# A nanobody against N-(5'-phosphoribosyl)anthranilate isomerase, mutant by mutant

The target, N-(5'-phosphoribosyl)anthranilate isomerase: MRQAGTVSNLNDSPGSYGSLFVKICGLKTERDVDTAVAAGADAVGFVFSASPRRIDATTAARLCRRVPEHVLTVGVFRDEPLRDVRSLATAVGIRAVQLHGPEDRGYYDDLAAGGWTLIRATAFGESVPRCGELGEDMLLLDAPVPGSGVAWDWSRKPRSHLMSHTKSSAGADSDAGSGSGSGSASGSGEKWLLAGGLTPDNVREAVAATRPWGVDVSSGVERSRGVKDPALITAFVEASRKTS

The starting nanobody, a 125-residue VHH: EVQLVESGGGVVQPGRSLRLSCAASGFTLSDDDMHWVRQAPGKGLEWIGNIYVNGDKDYNPSLKSLVTISRDDSTNTLYLQMNSLRAEDTAIYYCARDDGGDYFSPYYFGILDYWGKGTLVTVSS

Co-folded model of the target and the binder:
Amino acid sequence: MRQAGTVSNLNDSPGSYGSLFVKICGLKTERDVDTAVAAGADAVGFVFSASPRRIDATTAARLCRRVPEHVLTVGVFRDEPLRDVRSLATAVGIRAVQLHGPEDRGYYDDLAAGGWTLIRATAFGESVPRCGELGEDMLLLDAPVPGSGVAWDWSRKPRSHLMSHTKSSAGADSDAGSGSGSGSASGSGEKWLLAGGLTPDNVREAVAATRPWGVDVSSGVERSRGVKDPALITAFVEASRKTS
Amino acid sequence: EVQLVESGGGVVQPGRSLRLSCAASGFTLSDDDMHWVRQAPGKGLEWIGNIYVNGDKDYNPSLKSLVTISRDDSTNTLYLQMNSLRAEDTAIYYCARDDGGDYFSPYYFGILDYWGKGTLVTVSS
């Protein structure tokens, strides 16, 4: 691994903060979607399962039509019947499905055959799966919120198969990562998103400590539970992309 | 500091109803999403349901017809009404505060930051 002499090491090479994948999740309004897109988010998320951030299909379809093609639209589900997920994802026109439940390989295979990008969400902890074990394209690791009563130490590095070690863009080798976790071990890193308790104030430290392929935020850009703050959305994307 | 104290448990006969209470202190209940979770002897945690800050509710589909969650803001108290109790409803019942985190999953409870000590409900004839 190339040793960085400064915090800006993550920012001085291709794949630094400026190329970090940034997802803003739990969006409910045109204003907040437009803010996330204008700030340079790579993905926007809509929640369809139990949550203070849940929206209905009609609203989500309207919001999706505002999102340019280069920004990934993500539907978030937890423990929903496969047919309901397929039906809703089709009706809304989302391009990716993020799953928080105990869905098995067959569930993922069915959705993959339908052409959706798949995000597998799980807890960040002692046992972390490799990205792709269920056929998913991305792994989202939901870490405990700092100070929540479940200790989380940003200084702990994730397991080595998750670290991005490339001198350039994370996961940039063309076909190297597609065949297995072994491709990730060659220094490209796996496509994984750090989530859980990120804020504009802590995202730089979290990225430096864990070197994720991307980051995901929801509550850390809200002025109250389930209500986004446009200024915090912009600040989060900017902090994620800063070189220092 | 933040405390949650469940009460109202005990031994009840099958078919009866029971109302559990969760008295909160150190914060205003209506400012946070609140959950009920139970653990049967020798089993893992099972999410019962929640009440959102706006008063809307969601329930575990397998329990939806048997339970109701409510909140009394004047007494800062959360309630769980359980009806038609069965032996399989024997469990320790916890109320828990959602830390305002990004995602909740009944398969891991990391975002529930404060838990009560629980109250035991035994359904037995």

The site combines target strands, which contribute K23, C25, V76, Q98, D142 and D216, with loops carrying S49 to R54, R78, H100, V145, S148, S218, S219 and R225. The starting nanobody sets CDR1 beside target R225 and CDR2 along target A50 to P52, while CDR3 reaches in to the strands. Both chains are numbered sequentially, without an antibody numbering scheme.

All structures and effects on binding here are a prediction model's presumably sensible guesses, and none has been measured. Each mutant is built on and compared with the incumbent, the best design so far.

## Y103R

Y103, in the binder's CDR3, hydrogen-bonds to target K23, Q98 and D216 and rests against C25, V76 and H100. Arginine here is predicted to be deleterious, so the starting design remains the incumbent. R103 only grazes target D142, and neighboring binder D102 loses its backbone hydrogen bond to target R53. A flexible, charged side chain probably cannot replace a ring that supplies both packing and a well-placed hydroxyl.

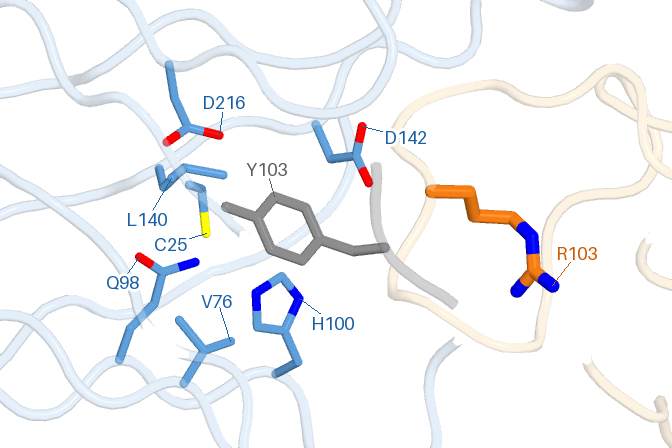
Y103R is shown near target V76, Q98, D142 and D216, with the old side chain gray, the new one orange and target residues blue. Only one of the repeated predictions is pictured each time, with dashes for its possible hydrogen bonds; the description keeps to bonds found in a majority of the models.

## D99R

Binder D99, also in CDR3, lies against target V145 and S148. The charge reversal is predicted to be beneficial, and this mutant becomes the incumbent. R99 makes no consistent contact with the target, so direct contacts do not explain the gain.

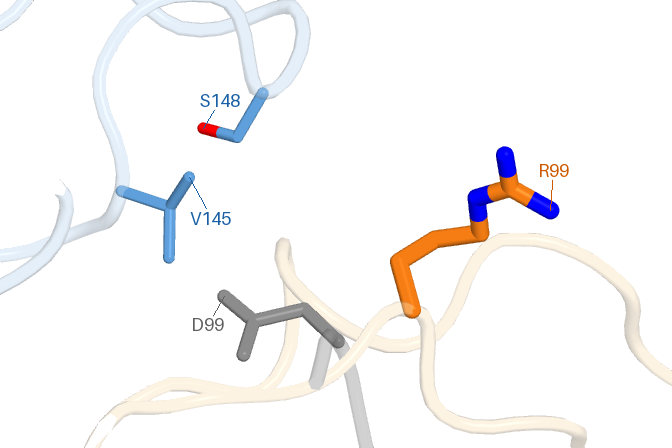
D99R is shown with target V145 and S148.

## D33N+Y52H

D33 in CDR1 forms a salt bridge with target R225, while Y52 in CDR2 covers target A50, S51 and P52. Together the substitutions are predicted to be severely damaging, and both are dropped. The nanobody can no longer be placed reliably on the target. The lost charge, the smaller ring or both could be responsible.

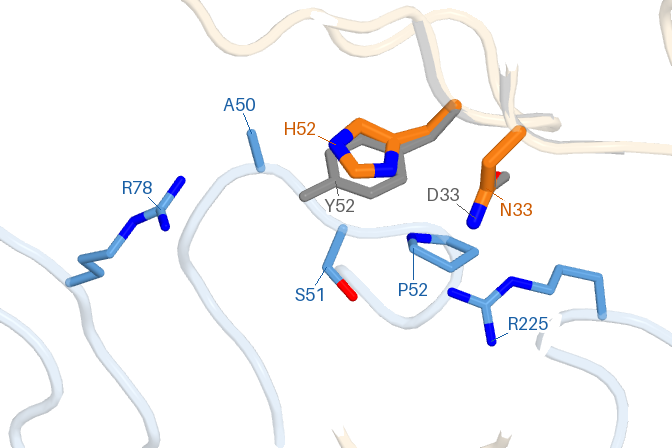
D33N+Y52H is laid onto the incumbent's pose, near target A50, S51, P52 and R225.

## N54R+D102Y

N54 in CDR2 hydrogen-bonds to the backbone of target S51 and touches P52. D102 in CDR3 hydrogen-bonds with target R53, S218 and S219. This pair is predicted to be strongly deleterious and is rejected. No dependable binding orientation emerges. Either bulky replacement might disrupt a closely fitted polar contact, but this mutant cannot separate their effects.

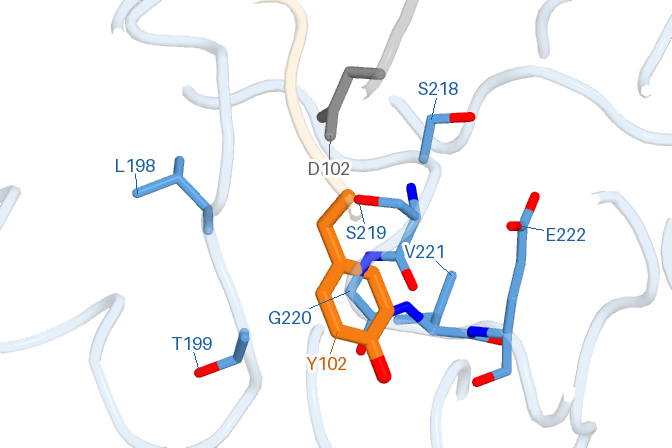
D102Y is laid onto the incumbent's pose, near target S218, S219 and G220.

## D56E

D56 in CDR2 forms a salt bridge with target R54, hydrogen-bonds to the S51 backbone and touches A50. Lengthening it to glutamate is predicted to be damaging, so aspartate stays. E56 merely brushes target S51 and R54, and binder V53 loses contact with target R225. With the charge unchanged, the likely cause is geometry: the extra methylene moves the carboxylate out of position.

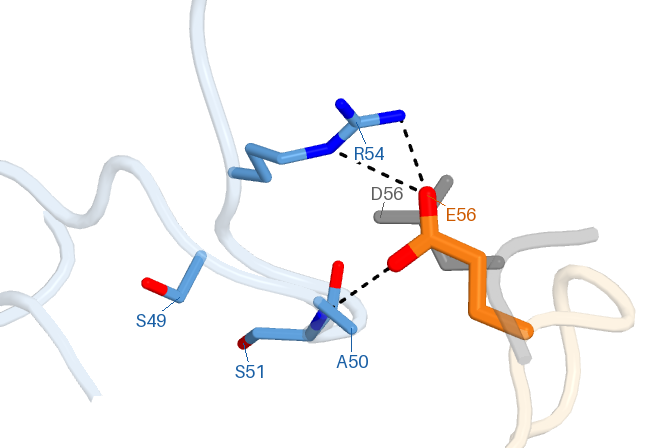
D56E is shown with target S49, A50, S51 and R54.

## V53D

V53 in CDR2 leans against target R225. Aspartate is predicted to be highly deleterious and is not kept. D53 does form a salt bridge with R225, but the nanobody shifts: binder G101 loses its backbone hydrogen bond to that arginine, while binder S105 and Y108 meet target H100. An attractive local charge pair apparently comes at the expense of the overall fit.

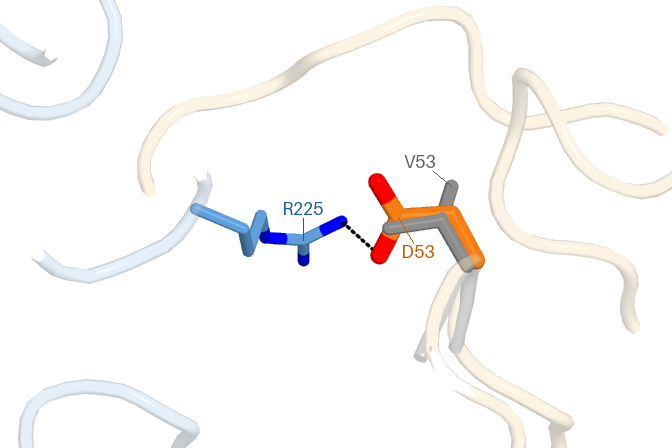
V53D is shown beside target R225, with the old binder laid onto the new pose.

## G101N

G101 in CDR3 makes backbone hydrogen bonds to target R53 and R225. Asparagine is predicted to be neutral, leaving the incumbent in place. N101 keeps the bond to R53 and loses the one to R225, which gains a salt bridge with binder D32. The loss and gain may roughly cancel.

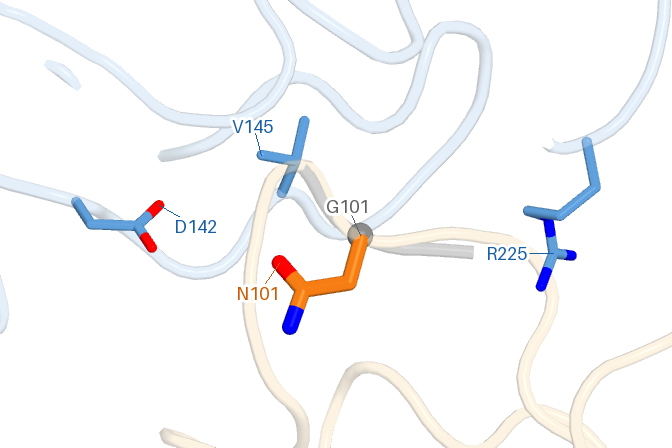
G101N is shown with target D142, V145 and R225.

## G101F

The same glycine, bonded to target R53 and R225, now becomes phenylalanine. This substitution is predicted to be deleterious, and glycine is retained. The bond to R225 again disappears, as does binder D102's bond to the target S218 backbone, although new contacts form with target Q98 and R78. The loop probably accommodates a large ring less easily than a small amide.

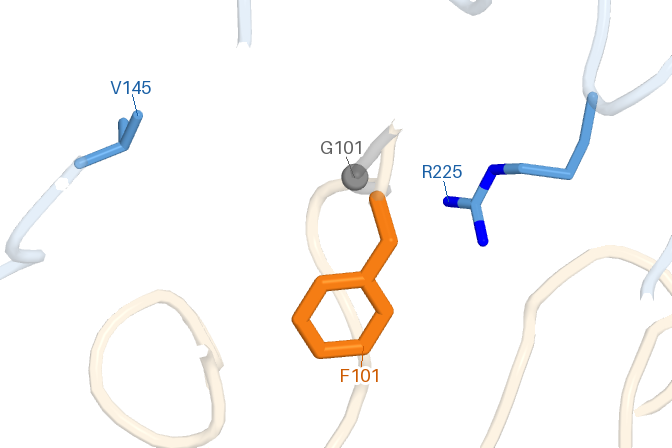
G101F is shown with target V145 and R225.

## D32Y+Y107L

D32 in CDR1 has no lasting target contact, and Y107 in CDR3 only skims target H100. The combination is predicted to be advantageous, and both substitutions join D99R in the incumbent. L107 settles against target A123, while Y32 finds no regular partner. That hints at a better fit at position 107, but neither substitution can be credited alone.

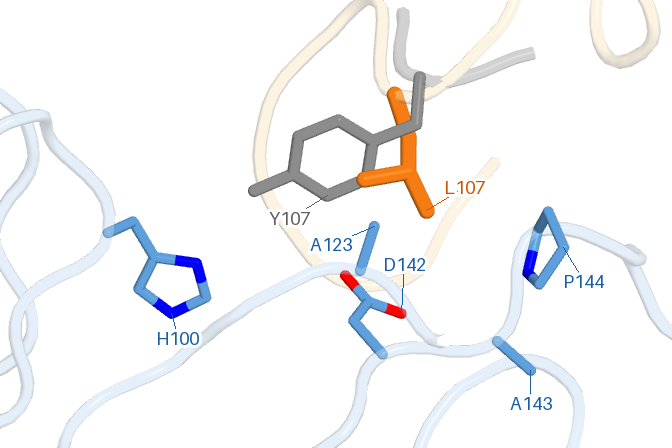
Y107L is shown with target H100, A123, D142 and P144.

## N54L+D58Q

In CDR2, N54 bonds to the target S51 backbone and touches P52, while D58 forms a salt bridge with target R78. Replacing both is predicted to be very damaging, and the incumbent stands. L54 still touches P52 but has no side-chain hydrogen bond, and Q58 holds R78 by a hydrogen bond in place of the salt bridge. Either change in polar contact could account for the result.

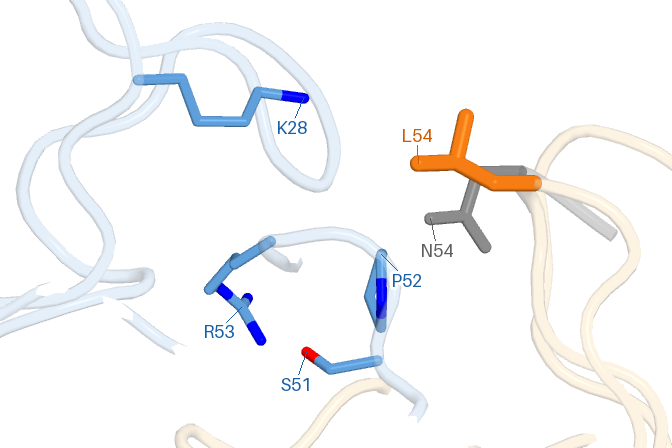
N54L is shown with target K28, S51, P52 and R53.

## Y52F

Binder Y52 lies across target A50, S51 and P52. Removing its hydroxyl is predicted to be tolerated, with no clear gain, so tyrosine stays. F52 covers the same residues, suggesting that the ring does the work.

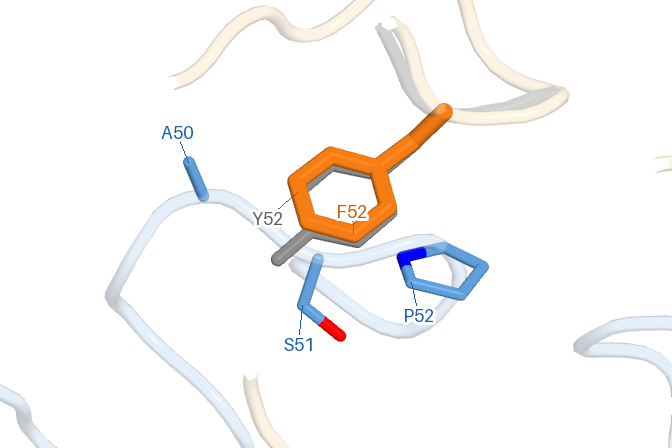
Y52F is shown with target A50, S51 and P52.

## K57T

K57 in CDR2 makes only glancing contact with target A50. Threonine is predicted to be neutral and is not adopted. T57 is just as peripheral, which probably explains why losing length and charge matters little.

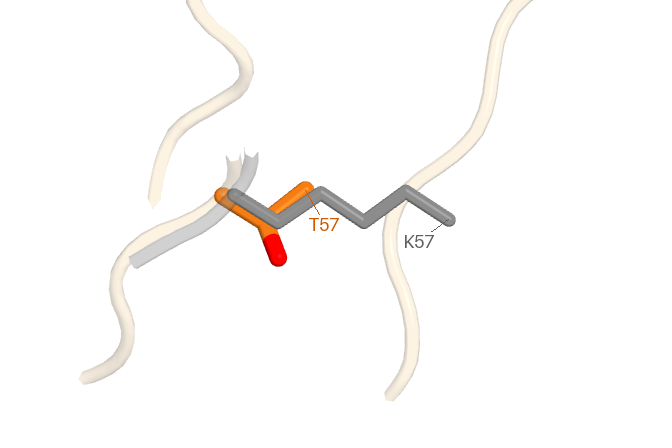
K57T is shown with no target residue close enough to draw.

## L107Q

Binder L107 rests on target A123. The change to glutamine is predicted to be beneficial and is carried forward. Q107 hydrogen-bonds to target D142. Elsewhere, binder V53 gains contact with target P52, and binder D102 loses its bond to the target S218 backbone. The amide plausibly helps by giving D142 a hydrogen-bond donor that leucine's side chain lacks.

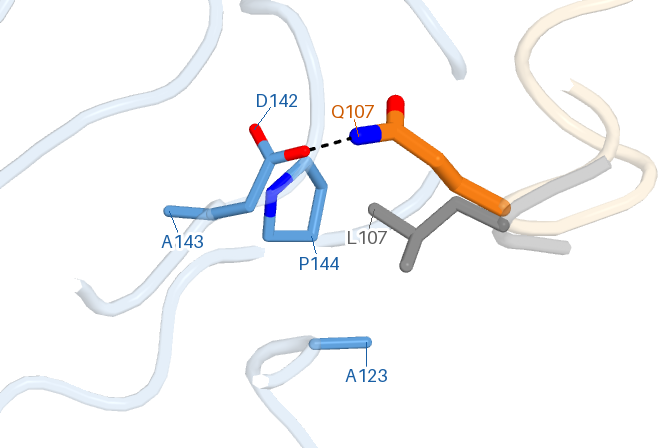
L107Q is shown with target A123, D142, A143 and P144.

## S105P

S105 in CDR3 scarcely reaches target R78. Proline is predicted to be damaging, so serine remains. P105 makes the same faint contact, but neighboring binder F104 comes away from target A50 and S51. Proline restricts the backbone, so the cost probably comes through the loop's shape.

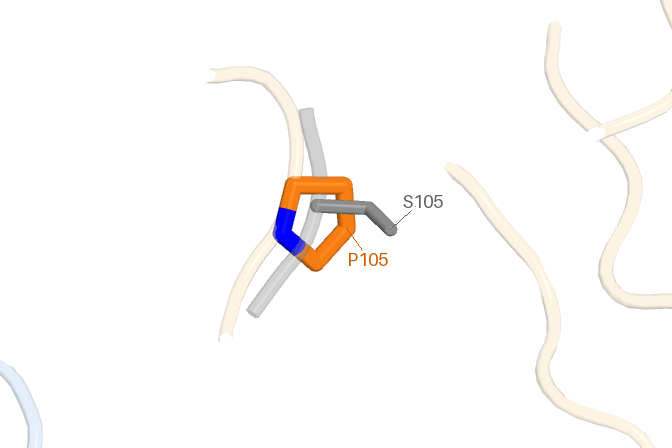
S105P is shown with no target residue near enough to include.

## N54M

Binder N54, bonded to the target S51 backbone and touching P52, now changes alone. Methionine is predicted to be strongly deleterious and is discarded. M54 keeps the P52 contact but loses the hydrogen bond. Binder D56 also loses its bond to S51, and binder F104 leaves target A50 and S51. The asparagine seems to organize this whole patch, consistent with both double mutants that remove it.

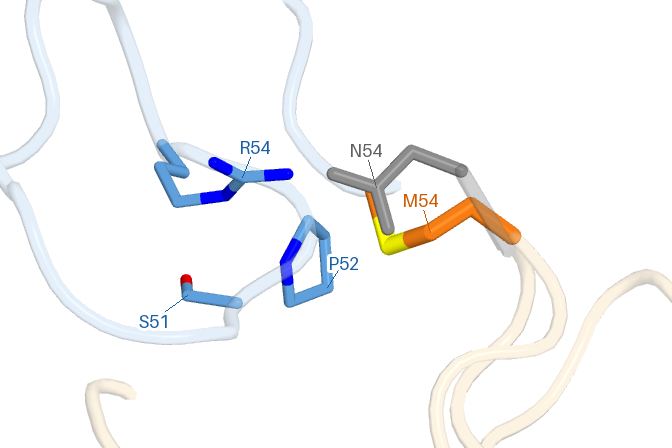
N54M is shown with target S51, P52 and R54.

## Y52I

The ring of binder Y52, spanning target A50 to P52, gives way to isoleucine. The effect is predicted to be severely damaging, and the incumbent is unchanged. The mutant has no reliable placement on the target. Since phenylalanine is tolerated, this surface probably calls for a broad, flat ring rather than hydrophobicity alone.

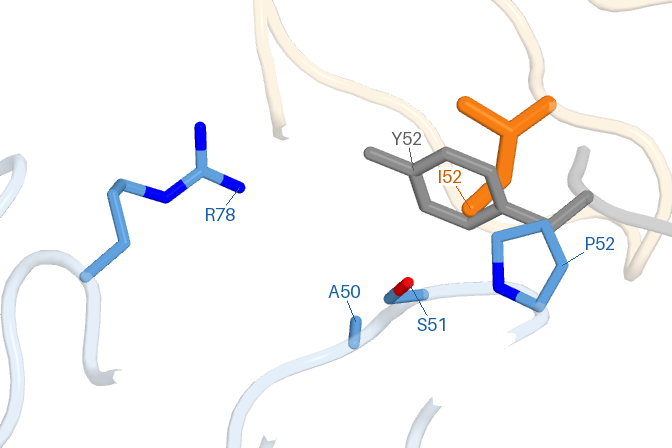
Y52I is shown with target A50, S51, P52 and R78.

## D102Q

In the incumbent, binder D102 hydrogen-bonds to the backbones of target G196 and S219, to the S219 side chain and, through its own backbone, to R53. It also sits near the like charges of target D142 and D216. Glutamine is predicted to be highly deleterious, so aspartate is kept. The binding orientation becomes uncertain. A short carboxylate probably fits these hydrogen-bond donors well enough to outweigh nearby repulsion.

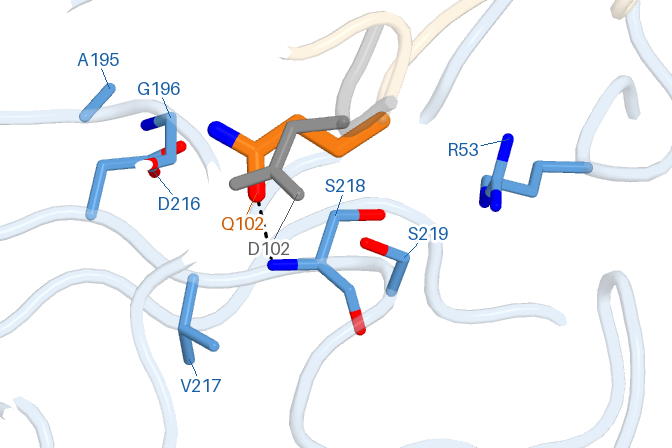
D102Q is shown with target R53, G196, D216, S218 and S219.

## D32Y+D99R+Y107Q

The best design of the series is the incumbent established by L107Q. Relative to the start, its substitutions are together predicted to be strongly advantageous, and its interface is modelled with confidence.

Its sequence: EVQLVESGGGVVQPGRSLRLSCAASGFTLSDYDMHWVRQAPGKGLEWIGNIYVNGDKDYNPSLKSLVTISRDDSTNTLYLQMNSLRAEDTAIYYCARDRGGDYFSPQYFGILDYWGKGTLVTVSS

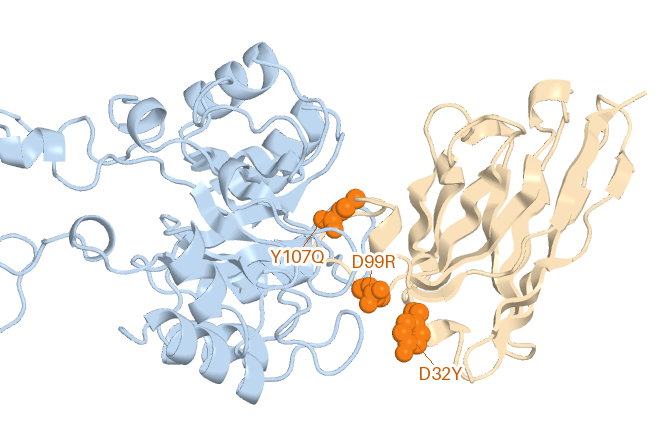
The whole final complex is shown with the target pale blue, the binder pale orange and side chains that differ from the start as orange spheres.

## What this target wants from a binder

In CDR3, the predictions favor aspartate at 102, bonded to target G196 and S219, and tyrosine at 103, reaching target K23, Q98 and D216. Binder F104 packs broadly beside them, though no mutant tests it directly. Glutamine is favored over leucine at 107, next to target D142. Arginine is favored over aspartate at 99 for unclear reasons, although it touches target S148 in the best design.

In CDR2, the predictions favor tyrosine or phenylalanine at 52, valine over aspartate at 53, asparagine at 54 and aspartate at 56, all fitted against target A50 to R54. Position 57 accepts threonine. The salt bridges from binder D33 to target R225 and binder D58 to target R78 look worth preserving, but like Y32 these residues are tested only in double mutants.

The predictions argue against arginine at binder position 103, a large ring at 101, proline at 105 and a branched aliphatic side chain at 52. They also argue against swapping the short polar residues at 54, 56 and 102 for longer ones, even where the charge is preserved.